Our target is chorismate mutase from Emcibacter, possibly a single domain of it: MESLVLSIEDQRVCVRAAKGCETMTELRREIDKLDQFIVEVLKFRLSFMERAAVLKETRNKVRDEDRIEAVVDNIKAKAVAVGLNVEFAETVYRHLIEQSIEHEYGVFDAIEKG

Our starting design is a 71-residue minibinder: QSYPLIARLIFKFMKYLRSMIRALLDSGDDSDNNKAMLEIAQDGFEGMVRLAKSQLSPKEFDDFMKDFNAQ

Structure prediction before any mutation:
Amino acid sequence: MESLVLSIEDQRVCVRAAKGCETMTELRREIDKLDQFIVEVLKFRLSFMERAAVLKETRNKVRDEDRIEAVVDNIKAKAVAVGLNVEFAETVYRHLIEQSIEHEYGVFDAIEKG
Amino acid sequence: QSYPLIARLIFKFMKYLRSMIRALLDSGDDSDNNKAMLEIAQDGFEGMVRLAKSQLSPKEFDDFMKDFNAQ
Repeated sequence: MESLVLSIEDQRVCVRAAKGCETMTELRREIDKLDQFIVEVLKFRLSFMERAAVLKETRNKVRDEDRIEAVVDNIKAKAVAVGLNVEFAETVYRHLIEQSIEHEYGVFDAIEKG
Repeated sequence: QSYPLIARLIFKFMKYLRSMIRALLDSGDDSDNNKAMLEIAQDGFEGMVRLAKSQLSPKEFDDFMKDFNAQ
């Protein structure tokens, strides 16, 4: 099974890259590269929401409050595991979830009625 | 070969997507759901290839794709 988790070697490369930035120009360039990767991953993630809209029979199935809280709990646990500020992670991810749900409603409503 | 961080991230995501594509193809499932999932994974893979090309020099990108295809 292919893993998306960074290896120990990958994590060491991350540290060396950050320490190698001697100017704000270099740092911003590295952040911009990472942001482009994040955008591609977000696009891929959003495609699953679009597919979910196709699979759901009724509009009221788009939003699942229990599932939202389960996802947030998993994100908070991951944040703890990697040393990310939990409040930061939750705040960002709740916005991501809400935007994803709004997108899914839009896709659901655009699908032919029937 | 030692690649910059972003290239290592792209490489790992491409391997993940290739594994997903292979699993979907090997399933023998011709359902509309399986076809849709395959298209999603293929589009994701192509997006990652374009990203790698945009962030690496032409030589680095050529070496990157050779390394990936050798796996």

Every structure and outcome here is a computational prediction, and none comes from an assay.

The site combines the target's N-terminal loop with several helical stretches. In the middle lie the target's hydrophobic F37, F44 and F48, with charged residues such as D10, K33 and R51 around them. The binder meets this surface with two helices. We compare each mutant with the current lead, which to begin with is the starting design.

We start with L5->Y, in the binder's first helix, where leucine rests against the target's C14. From what the model says, this edit likely enhances binding by a large margin. Tyrosine reaches the target's V13, C14, A17 and E30, and hydrogen bonds to both the backbone and the side chain of E30. Elsewhere, binder I40 gains contact with target F48, while binder K12 trades its salt bridge to target D10 for contact with V5. The ring probably covers surface that leucine leaves bare, with the hydroxyl anchoring its tip. This mutant becomes the current lead.

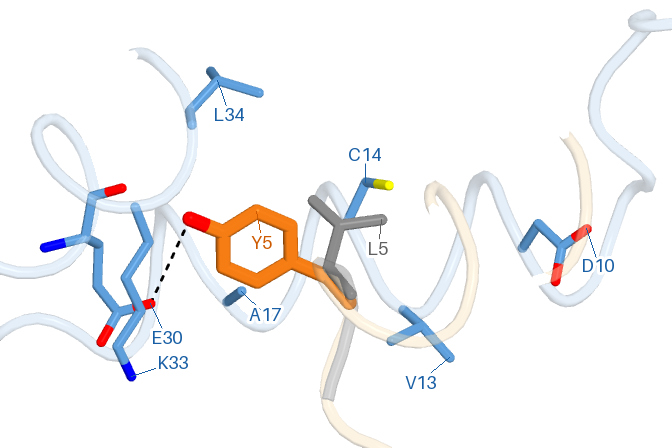
L5->Y, with the old side chain in gray, the new one in orange and target residues, including V13, C14, A17 and E30, in blue. In every panel, a dashed line is a polar contact in that particular model; the description keeps to bonds found in a majority of the models.

Next is G47->N, in the second helix, where glycine only grazes the target's E40. Relative to the current lead, the predicted association is about the same. Asparagine brushes the target's E40 and K43, apparently too lightly to matter, and we keep glycine.

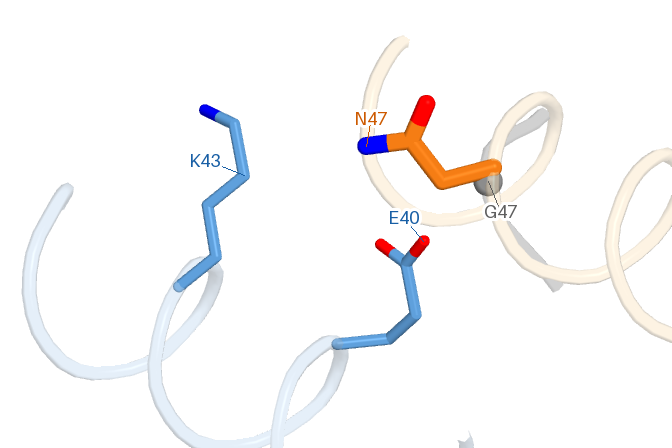
G47->N beside the target's E40 and K43.

Y5->H replaces the tyrosine that lies across the target's V13, C14 and A17 and bonds to E30. Introducing it sharply lowers the predicted affinity. The model cannot place this binder reliably, so we have no new contacts to read. Histidine is aromatic too, but shorter and more polar, and plausibly cannot both cover the patch and reach E30. Tyrosine stays.

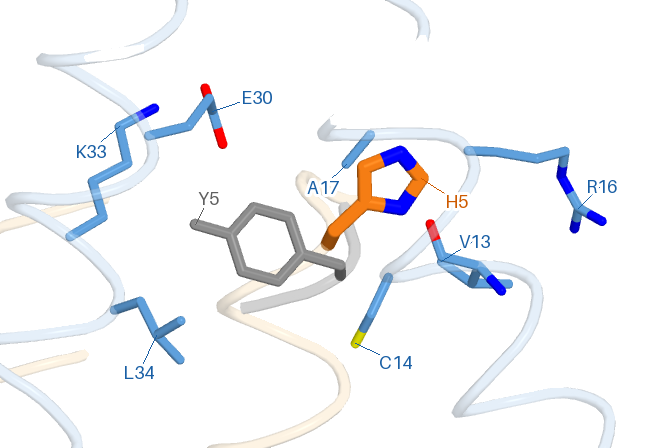
Y5->H with the target's V13, C14, A17 and E30 among the residues shown.

With S54->T we move along the second helix, to a serine that skims the target's Q36. This variant behaves in the model as a binder roughly equivalent to the current lead. Threonine skims Q36 just as lightly, so its extra methyl seems to find nothing to do. We leave the edit behind.

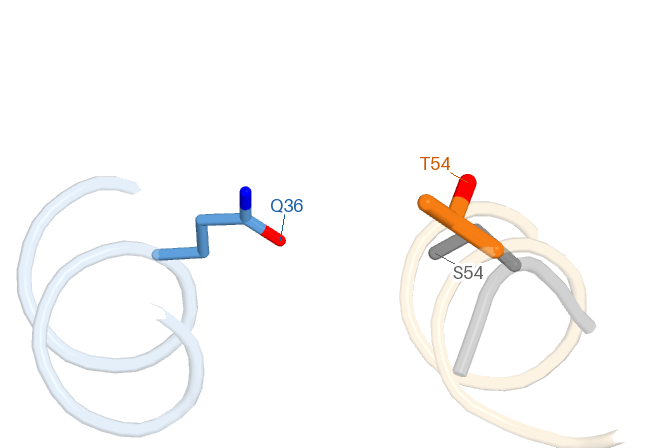
S54->T next to the target's Q36.

Y5->E puts an acid in place of the tyrosine spanning the target's V13, C14, A17 and E30. This variant's predicted engagement with the target fades dramatically. No trustworthy binding arrangement emerges. We can infer that a carboxylate suits neither the nonpolar patch nor the negative charge of E30, and the lead is unchanged.

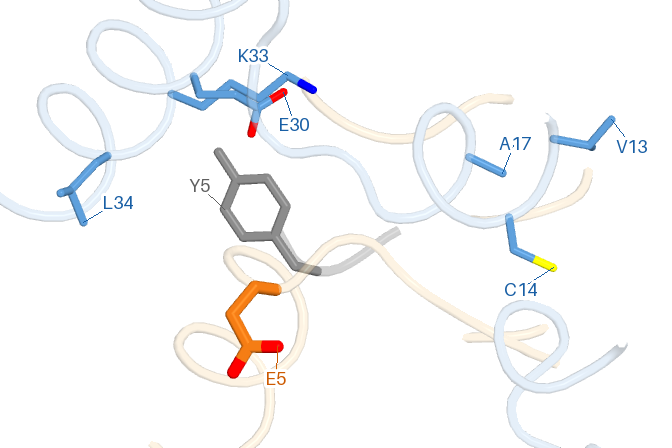
Y5->E near the target's V13, C14, A17 and E30.

Now take Y5->L/G47->A/Q55->L. We know the tyrosine's patch, and the glycine at the edge of target E40. Binder Q55, in the second helix, leans against the target's K33 and hydrogen bonds to its backbone and to Q36. All told, this variant is predicted to bind far more weakly. L5 retreats to the target's C14, A47 hardly meets E40, and L55 only brushes K33 and Q36. Undoing the tyrosine could explain much of the drop, given our first comparison. Losing glutamine's hydrogen bonds may add to it, but we cannot separate the effects. None of these edits is kept.

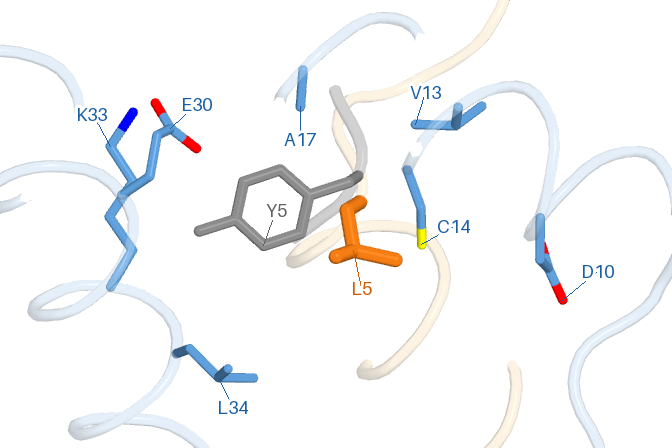
The Y5->L edit of this mutant, with the target's V13, C14, A17 and E30 nearby.

L17->A shortens a first-helix leucine that sits against the target's F44. From what the model says, it likely has little effect on binding. Alanine makes no lasting contact, but binder M20 now meets target F48, and binder K12 regains its salt bridge with target D10. Those gains may offset the loss, or the leucine may simply contribute little. The lead stays as it is.

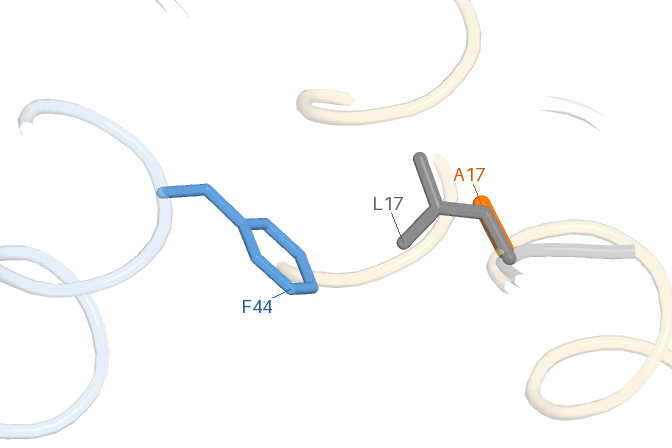
L17->A opposite the target's F44.

Y5->N/Y16->N/N33->W touches both helices. Binder Y5 holds the patch by target E30, Y16 lies against M1 and L4 in the target's loop, and N33 hydrogen bonds to the target's R51. Relative to the current lead, the modelled association is greatly weakened. The model settles on no dependable placement. Small, polar asparagine at position 5 is a natural suspect, given the other replacements there, but either of the other edits could contribute. We keep none of them.

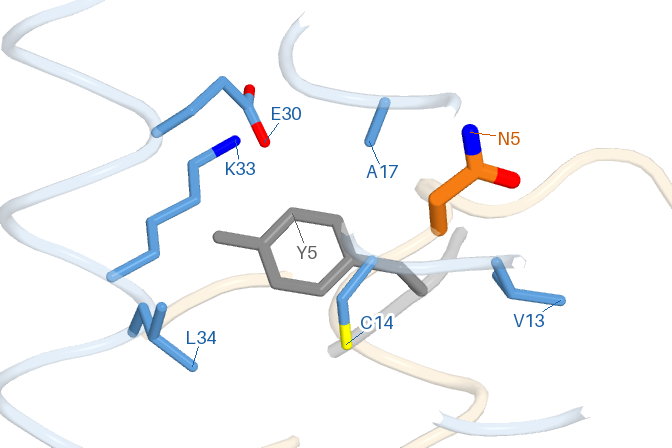
The Y5->N edit of this mutant, shown with the target's V13, C14, A17 and E30.

R8->K changes a first-helix arginine that contacts the target's D10 and V13 and forms a salt bridge with D10. Introducing it lowers the predicted affinity. Lysine just brushes V13 and makes no bridge. Binder L9 picks up target C14, but binder K12 loses touch with target L4 and V5. Charge alone seems insufficient here, and arginine's longer reach and broad guanidinium group probably matter. We retain arginine.

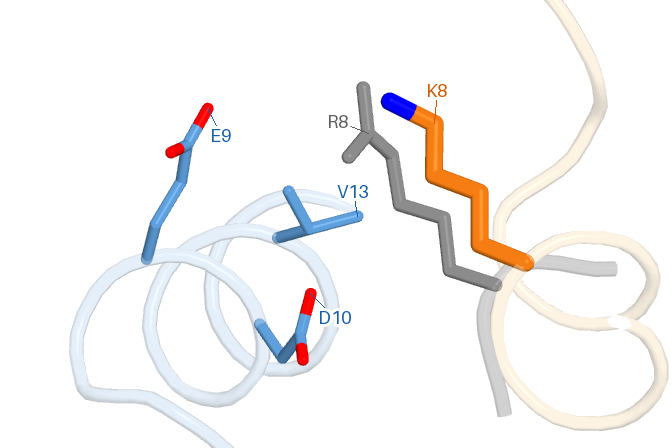
R8->K beside the target's E9, D10 and V13.

L24->A trims a first-helix leucine that has no persistent contact with the target. This variant behaves, in the model, as an improved binder. Alanine makes no contact either, and the only other change is that binder K12 lets go of target V5. The contacts do not explain the gain, though an effect on the binder's own helices is possible. This mutant becomes the current lead.

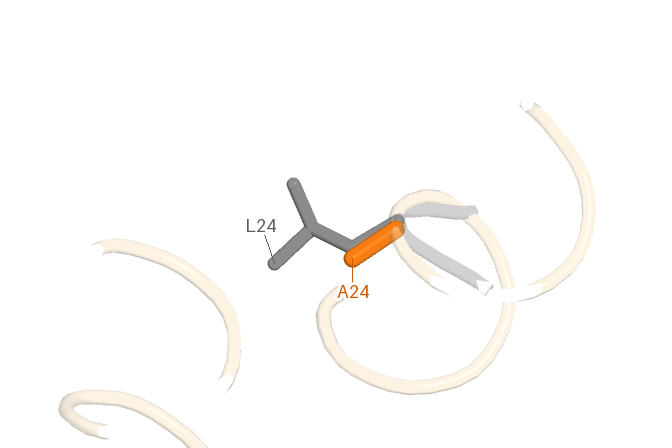
L24->A, with no target residue close enough to be drawn.

In Y5->L/N33->D/Q55->F, we replace the tyrosine bonded to target E30, an asparagine that now only skirts target R51 and L55, and the glutamine bonded to target K33 and Q36. The variant's predicted engagement falls steeply. Yet the new contacts look respectable: L5 touches the target's V13, C14 and A17, D33 forms a salt bridge with R51, and F55 lies against K33 and Q36. What has gone is the hydrogen bonding at binder positions 5 and 55, and the new bridge seemingly cannot make up for it. The lead holds.

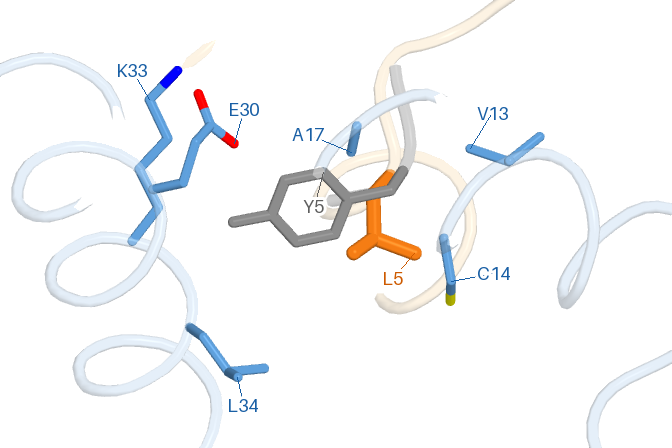
The Y5->L edit of this mutant, amid the target's V13, C14, A17 and E30.

Consider Y3->R/L17->A/G47->N. Binder Y3, in a loop, grazes the target's V13, while L17 rests against F44 and G47 sits at the fringe of E40. All told, this variant is predicted to bind more strongly. R3 and N47 remain just as peripheral, A17 loses F44, and a salt bridge appears between binder D43 and target K43. That bridge may help. It is tempting to credit arginine, since the other two edits changed little individually, but they were tried on an earlier lead and Y3->R has not been tried alone. All three go forward in the new lead.

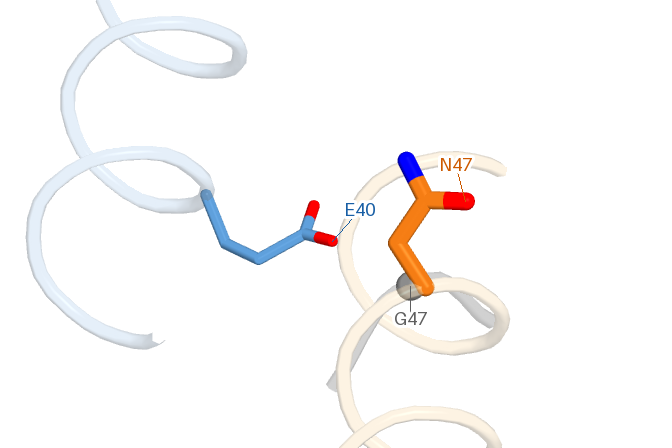
The G47->N edit of this mutant, next to the target's E40.

Y16->D replaces a first-helix ring that now lies against E2 and L4 in the target's loop. From what the model says, it likely diminishes binding. Aspartate puts a negative charge near target E2. Neighboring contacts go too: binder K15 and S19 no longer lie against E2, nor binder K12 against target L6. The ring probably helps seat this loop, and repulsion may compound its loss. We keep tyrosine.

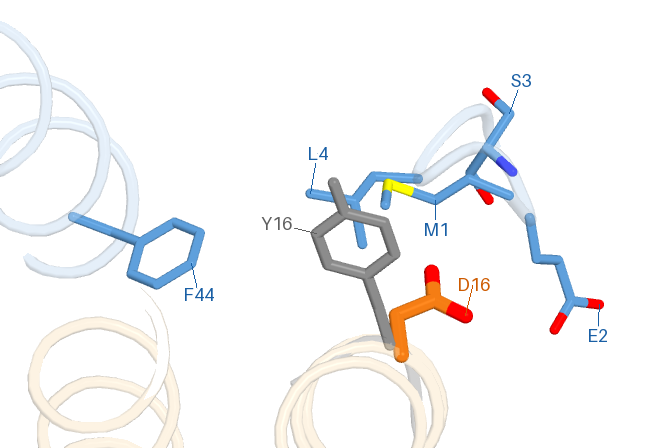
Y16->D with the target's M1, E2, S3, L4 and F44.

Next comes K12->R/Y16->D/D43->V. In the current lead, binder K12 runs along the target's L4, V5 and L6, hydrogen bonds to the V5 backbone and forms a salt bridge with D10. Binder Y16 covers target E2 and L4, and D43 pairs with target K43. Relative to that lead, the predicted association weakens. R12 keeps only the D10 bridge, D16 touches L4, and V43 has no stable partner. Binder K15 and S19 again stop resting against target E2. Since Y16->D alone is already unfavorable, we cannot say what the other edits cost. All are set aside.

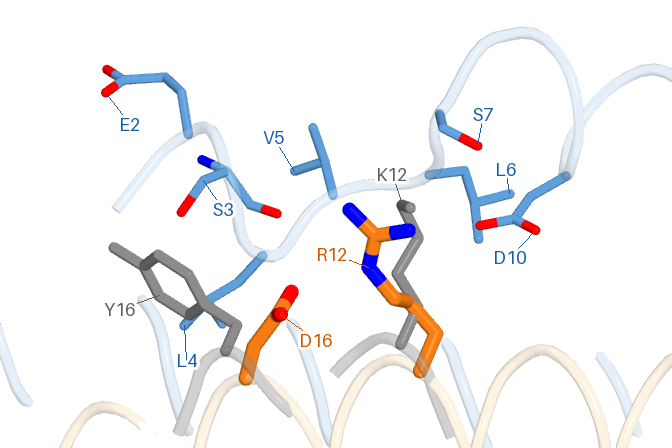
The K12->R/Y16->D edits of this mutant, along the target's E2 to S7 and D10.

K12->I/A23->F/Q55->E changes the lysine linking the target's loop and D10, a first-helix alanine that just reaches target M1, and the glutamine bonded to target K33 and Q36. Introducing these edits greatly lowers the predicted affinity. I12 still meets the target's L4 and L6, but without the hydrogen bond or salt bridge. F23 finds no regular contact, and E55 lies against K33 with neither of glutamine's hydrogen bonds. Losing polar anchors on both helices is a plausible cause, although we cannot apportion it. The lead is unchanged.

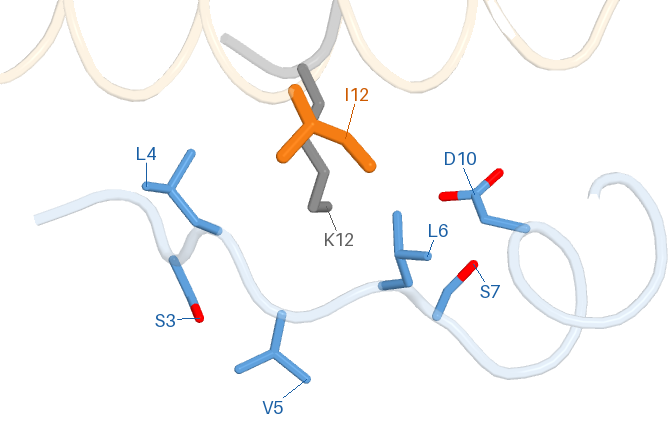
The K12->I edit of this mutant, beside the target's L4, V5, L6 and D10.

A23->I enlarges that same alanine at the edge of target M1. This variant behaves in the model much like the current lead. Isoleucine settles against M1, and binder Y16 gains contact with target S3. Extra contact at a presumably mobile chain end seems to be worth little, so alanine stays.

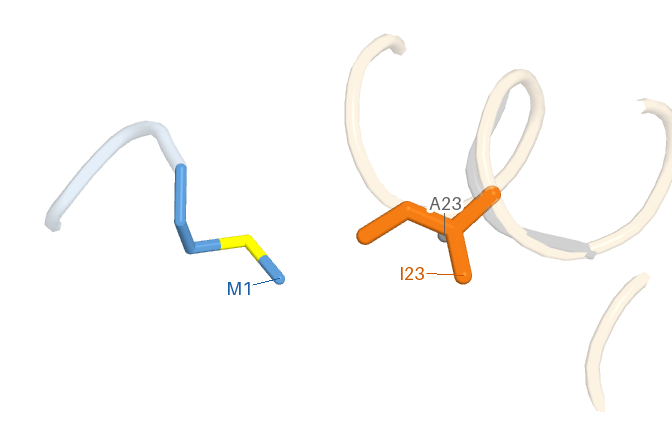
A23->I next to the target's M1.

Our best design overall therefore carries Y3->R/L5->Y/L17->A/L24->A/G47->N. It is predicted to bind far better than the starting design, and its interface is modelled with confidence.

Here is its sequence: QSRPYIARLIFKFMKYARSMIRAALDSGDDSDNNKAMLEIAQDGFENMVRLAKSQLSPKEFDDFMKDFNAQ

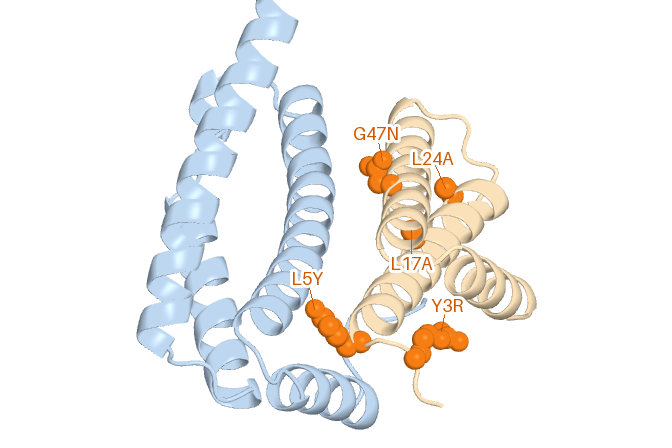
The final complex, with the target in pale blue, the binder in pale orange and the side chains that differ from the start as orange spheres.

So what does this target want? Above all, the predictions favor tyrosine at binder position 5, covering the target's V13, C14 and A17 while hydrogen bonding to E30. Leucine, histidine and glutamate all fare far worse there. They also favor arginine over lysine at position 8, facing target D10, and tyrosine over aspartate at 16, against the target's loop. Binder K12, which holds that loop and D10, and Q55, which bonds to target K33 and Q36, look worth preserving, though they were only changed alongside other residues.

The modelled hydrophobic core is formed by binder I6, L9, I10, F13, M20, M37, I40, M48 and L51, spread over the target's F37, F44 and F48. These positions were never varied, so the case for keeping them nonpolar rests on their contacts. Around the rim, binder K15 and S19 meet target E2, D43 pairs with K43, and N33 bonds to R51. Binder positions 17, 23, 47 and 54 tolerate the single edits tried, and alanine is favored over leucine at 24 for reasons we cannot see. The predictions argue against placing acids near the target's E2 or E30, and against giving up well-placed hydrogen bonds for nonpolar contact alone.